Target, peroxiredoxin from Burkholderiales: MVTATRLGKPYCVEIGNGRSVVRSDTHKDGQGGDAGMRPHELLESALAACVCMSIDLAARRAGVTLPACTADVAVDRLDHETGFDIALRFAAPLSHAQQTLVRDAVQASPVARTLGKPIRVRPATIVSG

Starting antibody Fv, with heavy (HC) and light (LC) chains each numbered sequentially: VH: QVQLQESGPGLVKPSETLSLTCTVSGFSVGSAFLHWVRQAPGKGLEWLGVIFSSGRTEYNTPFTSRLTISVDTSKNQFSLKLSSVTAADTAVYYCARYRNSSGLHWGQGTLVTVSS VL: EIVLTQSPDFQSVTPKEKVTITCRASQSVFDALHWYQQKPDQSPKLLIKHAKTLVSGIPSRFSGSGSGTDFTLTINSLEAEDAATYYCQQSNLFPLTFGQGTKLEIK

Backbone model:
Amino acid sequence: MVTATRLGKPYCVEIGNGRSVVRSDTHKDGQGGDAGMRPHELLESALAACVCMSIDLAARRAGVTLPACTADVAVDRLDHETGFDIALRFAAPLSHAQQTLVRDAVQASPVARTLGKPIRVRPATIVSG
Amino acid sequence: QVQLQESGPGLVKPSETLSLTCTVSGFSVGSAFLHWVRQAPGKGLEWLGVIFSSGRTEYNTPFTSRLTISVDTSKNQFSLKLSSVTAADTAVYYCARYRNSSGLHWGQGTLVTVSS
Amino acid sequence: EIVLTQSPDFQSVTPKEKVTITCRASQSVFDALHWYQQKPDQSPKLLIKHAKTLVSGIPSRFSGSGSGTDFTLTINSLEAEDAATYYCQQSNLFPLTFGQGTKLEIK
Repeated sequence: MVTATRLGKPYCVEIGNGRSVVRSDTHKDGQGGDAGMRPHELLESALAACVCMSIDLAARRAGVTLPACTADVAVDRLDHETGFDIALRFAAPLSHAQQTLVRDAVQASPVARTLGKPIRVRPATIVSG
Repeated sequence: QVQLQESGPGLVKPSETLSLTCTVSGFSVGSAFLHWVRQAPGKGLEWLGVIFSSGRTEYNTPFTSRLTISVDTSKNQFSLKLSSVTAADTAVYYCARYRNSSGLHWGQGTLVTVSS
Repeated sequence: EIVLTQSPDFQSVTPKEKVTITCRASQSVFDALHWYQQKPDQSPKLLIKHAKTLVSGIPSRFSGSGSGTDFTLTINSLEAEDAATYYCQQSNLFPLTFGQGTKLEIK
């Protein structure tokens, strides 16, 4: 669970979970800044991070060593669906067995699986204060 | 409406730098995987490279020393520079956006001729 | 680099016949293999994605099959408008690569 709190000027927010803090910001209508990633970049970041971690976990469980990995993720918002495109780069070539391990790990990534299901953003509950 | 349009000089002299710009609409260059592909007259398709939203690039091996792909988010454009061109670089150049849902979405292409 | 080899390079066919074009990869590309159609003076057009998935708006006479290293594009009951050059393309590894192309002519 995370809490986002608006900071000072538009549109910067501070987001925390009681242990870690990050900032998010954007530029809109001549206001805002770049004090942190944009909200859709945080969504891309969640998938990119989870993919890297899932690859590491799969490699560890299989007793396989992999070269260092970089993940690039882009959200693609279409009229009737949202897609996420993933490109992976490794510091050295992968064998076919390593490629299979990596592809399976990406598909098994918890965030990838969450994003691959129907998503409902339920109405907010408003509390006056 | 997603659109990509290549622009630049149609004629470039040998040893000079080929420079092309792709102007995009319907999406932000900062949010897409953006590619350049070329096709010599009467020949097949040759992938040149890609730029990611982070600014990171991947280039096809023969071009690593001569190719630069860059993005200008303020103009919603991305560009190609290919240095030290020869007649072998004469081709139709396409910019493209890759989407897993639809593959490469291509621009119209622009012919660049390398000649004295 | 993954080399894609198409067969045949050229084929002249009669309308309403079945046409098969193959693409062989030098190493496994899993299902990351796509088929494009290119008509003269036009940009390539995607027909089949991920080996087997027909793209929306493409006629059902087109189909794809295969996985790993061996892939096939099939055109059932060829029509005159299908005269074009066809390319396979892999997206498993950078650099992205294309097959050399298969030119179809209608007689």

All structures and changes in binding described here are computed predictions, not measurements.

## Step 1: HC F52L + HC N100Q + LC D31N

In the starting design, HC Phe52 lies against target Asp72 and Ala87, HC Asn100 makes a backbone hydrogen bond to target Asp85, and LC Asp31 pairs with target Arg103. The variant is a poorer predicted binder. It cannot be placed reliably on the target, so contacts do not reveal which edit is responsible.

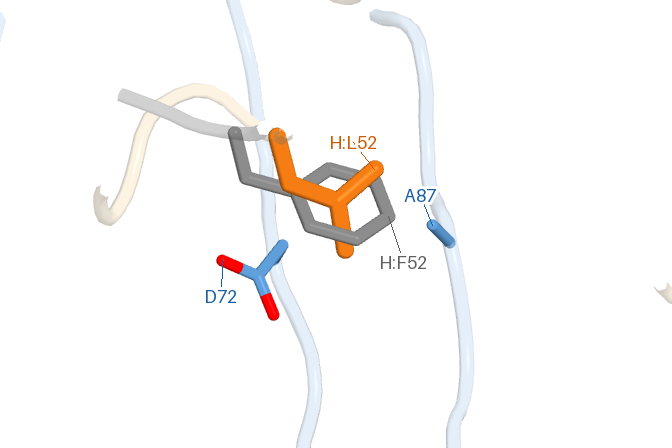
HC F52L, with the old side chain in gray, the new one in orange, and target Asp72 and Ala87 in blue. Here and below, any dashes link polar atoms that lie close in one sampled model; only those that persist from model to model count as bonds in the text.

## Step 2: HC F33Q + HC F52N + LC F94W

HC Phe33 covers target strand residues Asp72, Val73, Ala74, Asp85 and Ala87. HC Phe52 shares Asp72 and Ala87, and LC Phe94 also meets Ala87. Replacing all three is predicted to be severely damaging. No dependable pose emerges, but small polar amides probably cover this surface less well than aromatic rings.

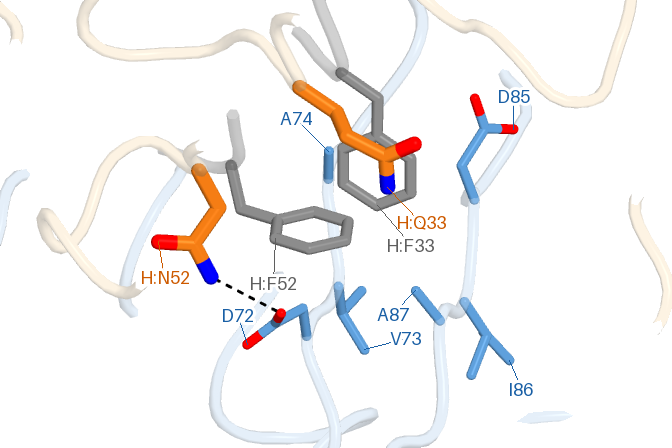
HC F33Q + HC F52N beside target Asp72, Ala74, Asp85 and Ala87.

## Step 3: HC R56Q + HC N100Q + HC S101I

HC Arg56 forms a salt bridge with target Asp72 but rests against the like-charged Arg89. HC Asn100 bonds to target Asp85, and HC Ser101 grazes target Asp76 and Leu78. The modelled interaction gets stronger, and this variant becomes the incumbent.

HC Gln56 hydrogen-bonds to target Arg89, which now also meets HC Phe52 and LC Phe94. HC Gln100 keeps the backbone bond, and HC Ile101 contacts target Leu78. Reduced repulsion or better CDR-H3 packing could contribute.

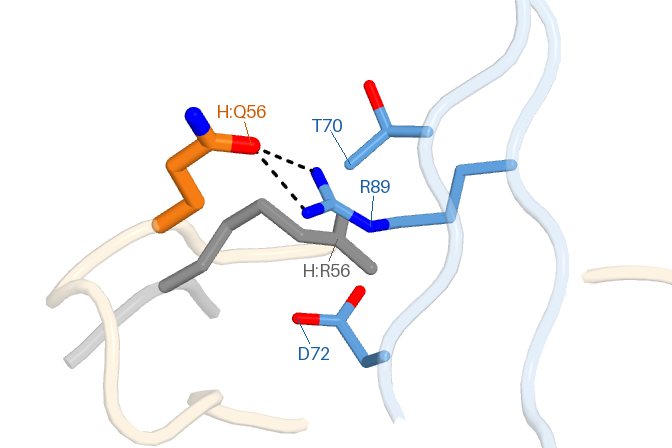
HC R56Q with target Thr70, Asp72 and Arg89.

## Step 4: HC Q56R

This edit reverts only HC Gln56, the hydrogen-bond partner of target Arg89. Predicted binding is essentially unchanged, and the incumbent keeps glutamine. Arginine regains the target Asp72 salt bridge and touches Thr70, perhaps offsetting repulsion from Arg89. The gain in step 3 therefore probably owes more to the CDR-H3 edits.

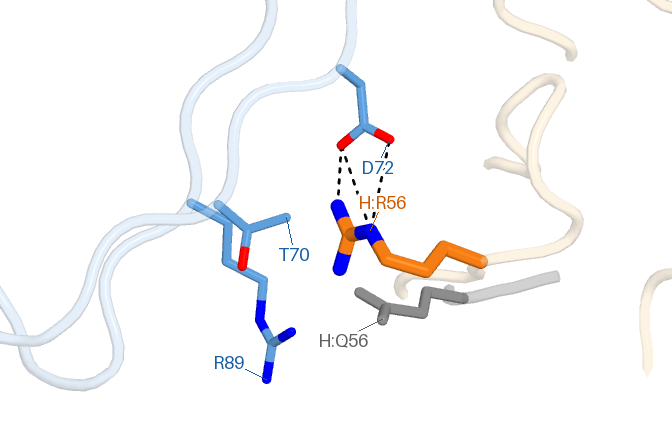
HC Q56R among target Thr70, Asp72 and Arg89.

## Step 5: HC Y98T

HC Tyr98, in CDR-H3, only brushes target Asp85. Threonine here is computed to be highly unfavorable. The variant has no trustworthy pose, and so faint a contact cannot explain the loss. The ring may instead support the loop's shape.

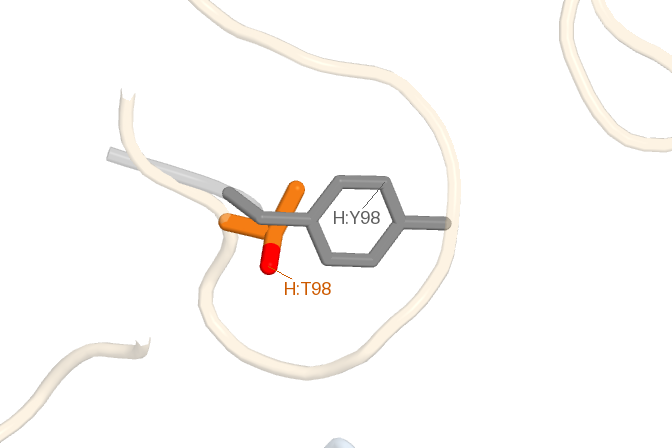
HC Y98T laid onto the earlier design's pose, with no target residue near enough to draw.

## Step 6: HC F33Y + HC R99M + LC L93T

HC Phe33 sits on the target's strands, HC Arg99 forms a salt bridge with target Asp76, and LC Leu93 leans on target Gln99. The result is a poorer predicted binder.

HC Tyr33 hydrogen-bonds to the target backbone at Asp72 and Asp85, HC Met99 lies across target Ala74, Asp76 and Asp85, and LC Thr93 makes no lasting contact. The added contacts may not repay the lost charge pair.

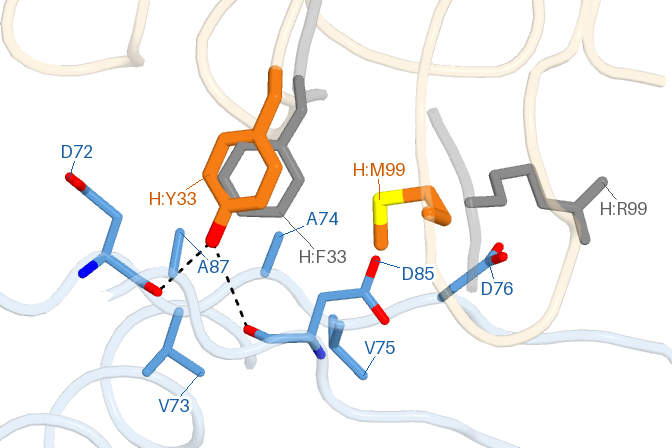
HC F33Y + HC R99M against target Asp72, Ala74, Asp76, Asp85 and Ala87.

## Step 7: HC F52L

In the incumbent, HC Phe52 contacts target Asp72 and Arg89. With leucine, the modelled interaction gets weaker. HC Leu52 reaches both residues and Ala87, but target Arg89 loses its hydrogen bond to HC Gln56 and its contact with LC Phe94. The flat ring plausibly holds that arginine in place for its other partners.

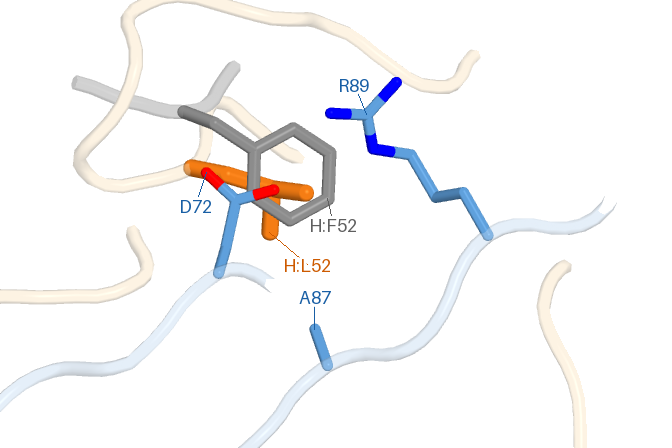
HC F52L next to target Asp72, Ala87 and Arg89.

## Step 8: HC S31T + LC F30I + LC F94I

HC Ser31 skims target Ala74, LC Phe30 spans target helix residues His96, Gln99, Thr100 and Arg103, and LC Phe94 meets target Arg89. The combination is predicted to be damaging.

HC Thr31 stays marginal, LC Ile30 retains only target Arg103, and LC Ile94 loses steady contact. The salt bridge from LC Asp31 also disappears. Isoleucine seems to lack the rings' reach, though no edit is isolated.

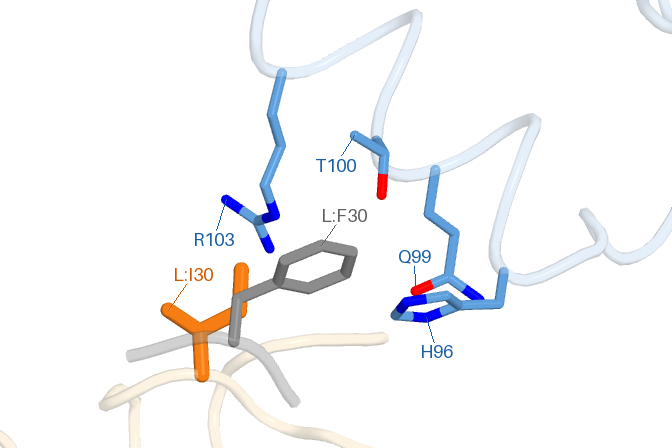
LC F30I facing target His96, Gln99, Thr100 and Arg103.

## Step 9: HC Q56M + HC R99N + LC N92S

All three positions make polar links: HC Gln56 to target Arg89, HC Arg99 to target Asp76, and LC Asn92 to target Gln99 and Arg103. This variant is a much poorer predicted binder. Its placement is uncertain, but removing a charge and two hydrogen-bonding amides could loosen several anchors at once.

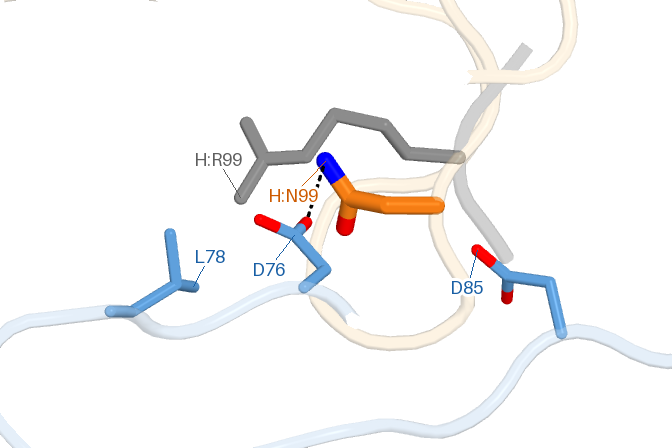
HC R99N near target Asp76, Leu78 and Asp85.

## Step 10: HC T57A + HC I101S + LC L93T

HC Thr57 has no stable target contact, HC Ile101 rests on target Leu78, and LC Leu93 on target Gln99. Together the edits are computed to be favorable, and all pass into the incumbent.

HC Ser101 now hydrogen-bonds to target Asp76, while HC Ala57 remains out of contact and LC Thr93 scarcely reaches target Gln99. A hydroxyl may suit this acidic patch, although the other edits could help indirectly.

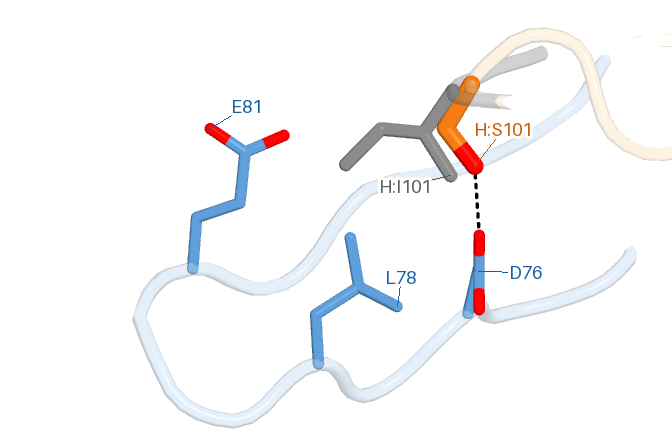
HC I101S with target Asp76, Leu78 and Glu81.

## Step 11: HC L104F

HC Leu104, near the end of CDR-H3, makes no persistent contact with the target. Phenylalanine is predicted to be advantageous and is carried forward. It does not engage the target either, but HC Arg99 gains a hydrogen bond to the backbone of target Val75. The larger ring may act by adjusting how the loop sits.

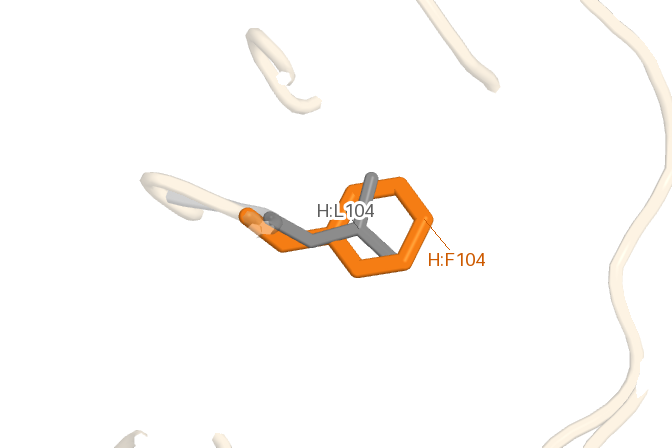
HC L104F, with no target residue close enough to show.

## Step 12: HC E58V + HC R99Q + HC Q100N

HC Glu58 and HC Arg99 form salt bridges with target Arg89 and Asp76, respectively, while HC Gln100 bonds to and rests on target Asp85. The modelled interaction gets far weaker.

HC Val58 hardly meets target Arg89. HC Gln99 hydrogen-bonds to target Asp76 but loses the Val75 bond, and HC Asn100 preserves its position's contacts. Losing both salt bridges is a likely cause.

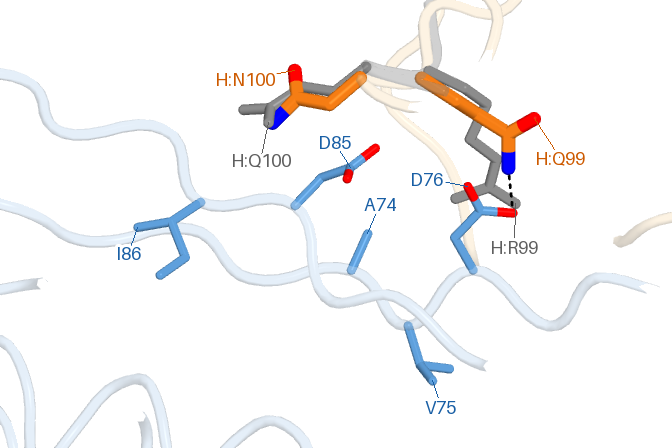
HC R99Q + HC Q100N beside target Val75, Asp76 and Asp85.

## Step 13: LC N92F

LC Asn92 hydrogen-bonds to Gln99 on the target's helix. An aromatic replacement is computed to be unfavorable. LC Phe92 lies against target Gln99 and Arg103, and LC Gln27 picks up a bond to Gln99, but LC Phe30 loses target His96 and Gln99. The new ring appears to compete with an existing one for the same surface.

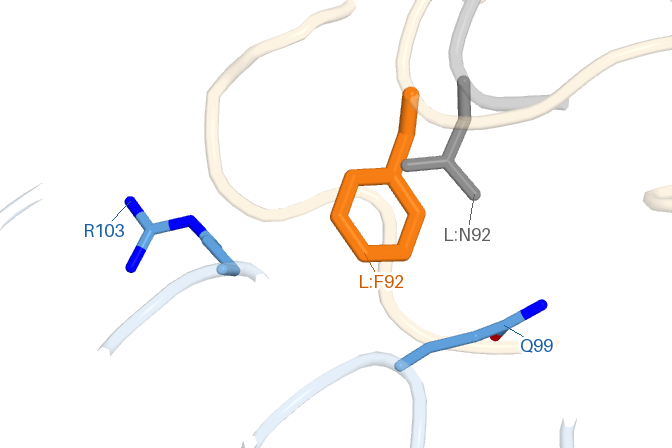
LC N92F with target Gln99 and Arg103.

## Step 14: HC F52L + HC Q56R + HC Q100N

HC Phe52 and HC Gln56 both engage target Arg89, and HC Gln100 engages target Asp85. A much poorer predicted binder results.

HC Leu52 and HC Asn100 keep the same partners, while HC Arg56 approaches target Arg89 without a compensating bridge to Asp72. That repulsion may compound the cost of leucine seen in step 7.

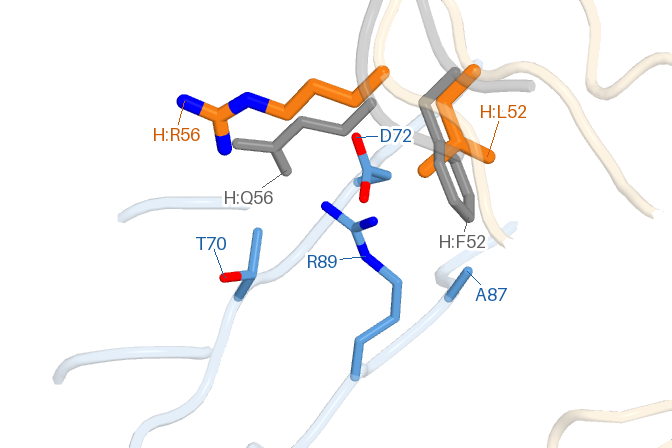
HC F52L + HC Q56R near target Thr70, Asp72, Ala87 and Arg89.

## Step 15: HC Q56R + HC Y98L + HC Q100L

HC Gln56 bonds to target Arg89, while target Asp85 has a glancing contact with HC Tyr98 and a backbone bond with HC Gln100. These edits are predicted to be strongly damaging.

HC Arg56 pairs with target Asp72, as in the neutral step 4. HC Leu98 has no steady contact, HC Leu100 loses the backbone bond, and HC Ser101 releases target Asp76, although HC Arg97 gains a bridge to it. A rearranged CDR-H3 is the likelier explanation.

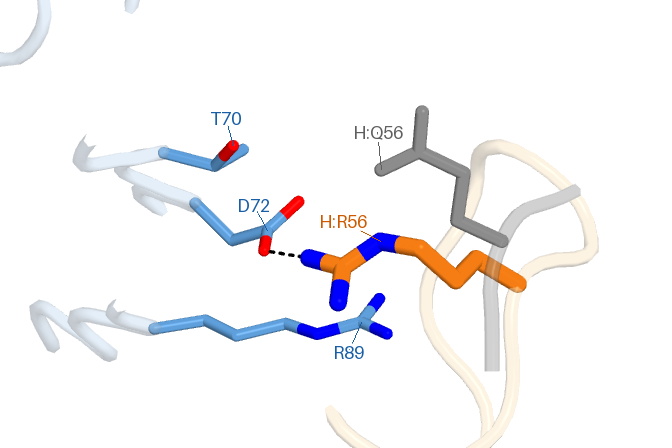
HC Q56R alongside target Thr70, Asp72 and Arg89.

## What this target wants

The best design is the incumbent from step 11, carrying HC R56Q + HC T57A + HC N100Q + HC L104F + LC L93T. It is a far better predicted binder than the start, with moderate confidence in its modelled interface.

Final sequence: VH: QVQLQESGPGLVKPSETLSLTCTVSGFSVGSAFLHWVRQAPGKGLEWLGVIFSSGQAEYNTPFTSRLTISVDTSKNQFSLKLSSVTAADTAVYYCARYRQSSGFHWGQGTLVTVSS VL: EIVLTQSPDFQSVTPKEKVTITCRASQSVFDALHWYQQKPDQSPKLLIKHAKTLVSGIPSRFSGSGSGTDFTLTINSLEAEDAATYYCQQSNTFPLTFGQGTKLEIK

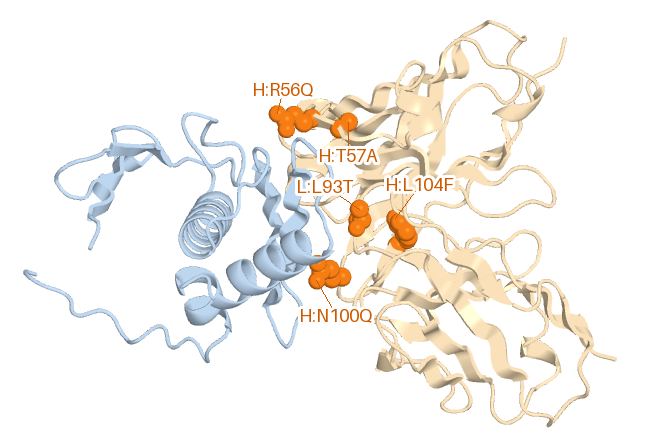
The final complex, with the target pale blue, the binder pale orange, and side chains that differ from the start as orange spheres.

The predictions favor aromatic cover: HC Phe33, HC Phe52 and LC Phe94 over the target's strands, and LC Phe30 on its helix. Only HC Phe52 among these is tested alone. They also favor complementary charges, with HC Glu58 opposite target Arg89 and HC Arg99 opposite target Asp76.

Neutral polar residues complete the modelled interface: HC Gln56 at target Arg89, HC Gln100 at target Asp85, HC Ser101 at target Asp76, and LC Asn92 at target Gln99. Arginine at HC 56 is tolerated on its own. HC Tyr98 and HC Phe104 are favored despite little or no target contact, probably as supports for CDR-H3.

The predictions argue against trading these rings for smaller side chains, neutralizing the salt bridges, or placing a bulky ring at LC 92.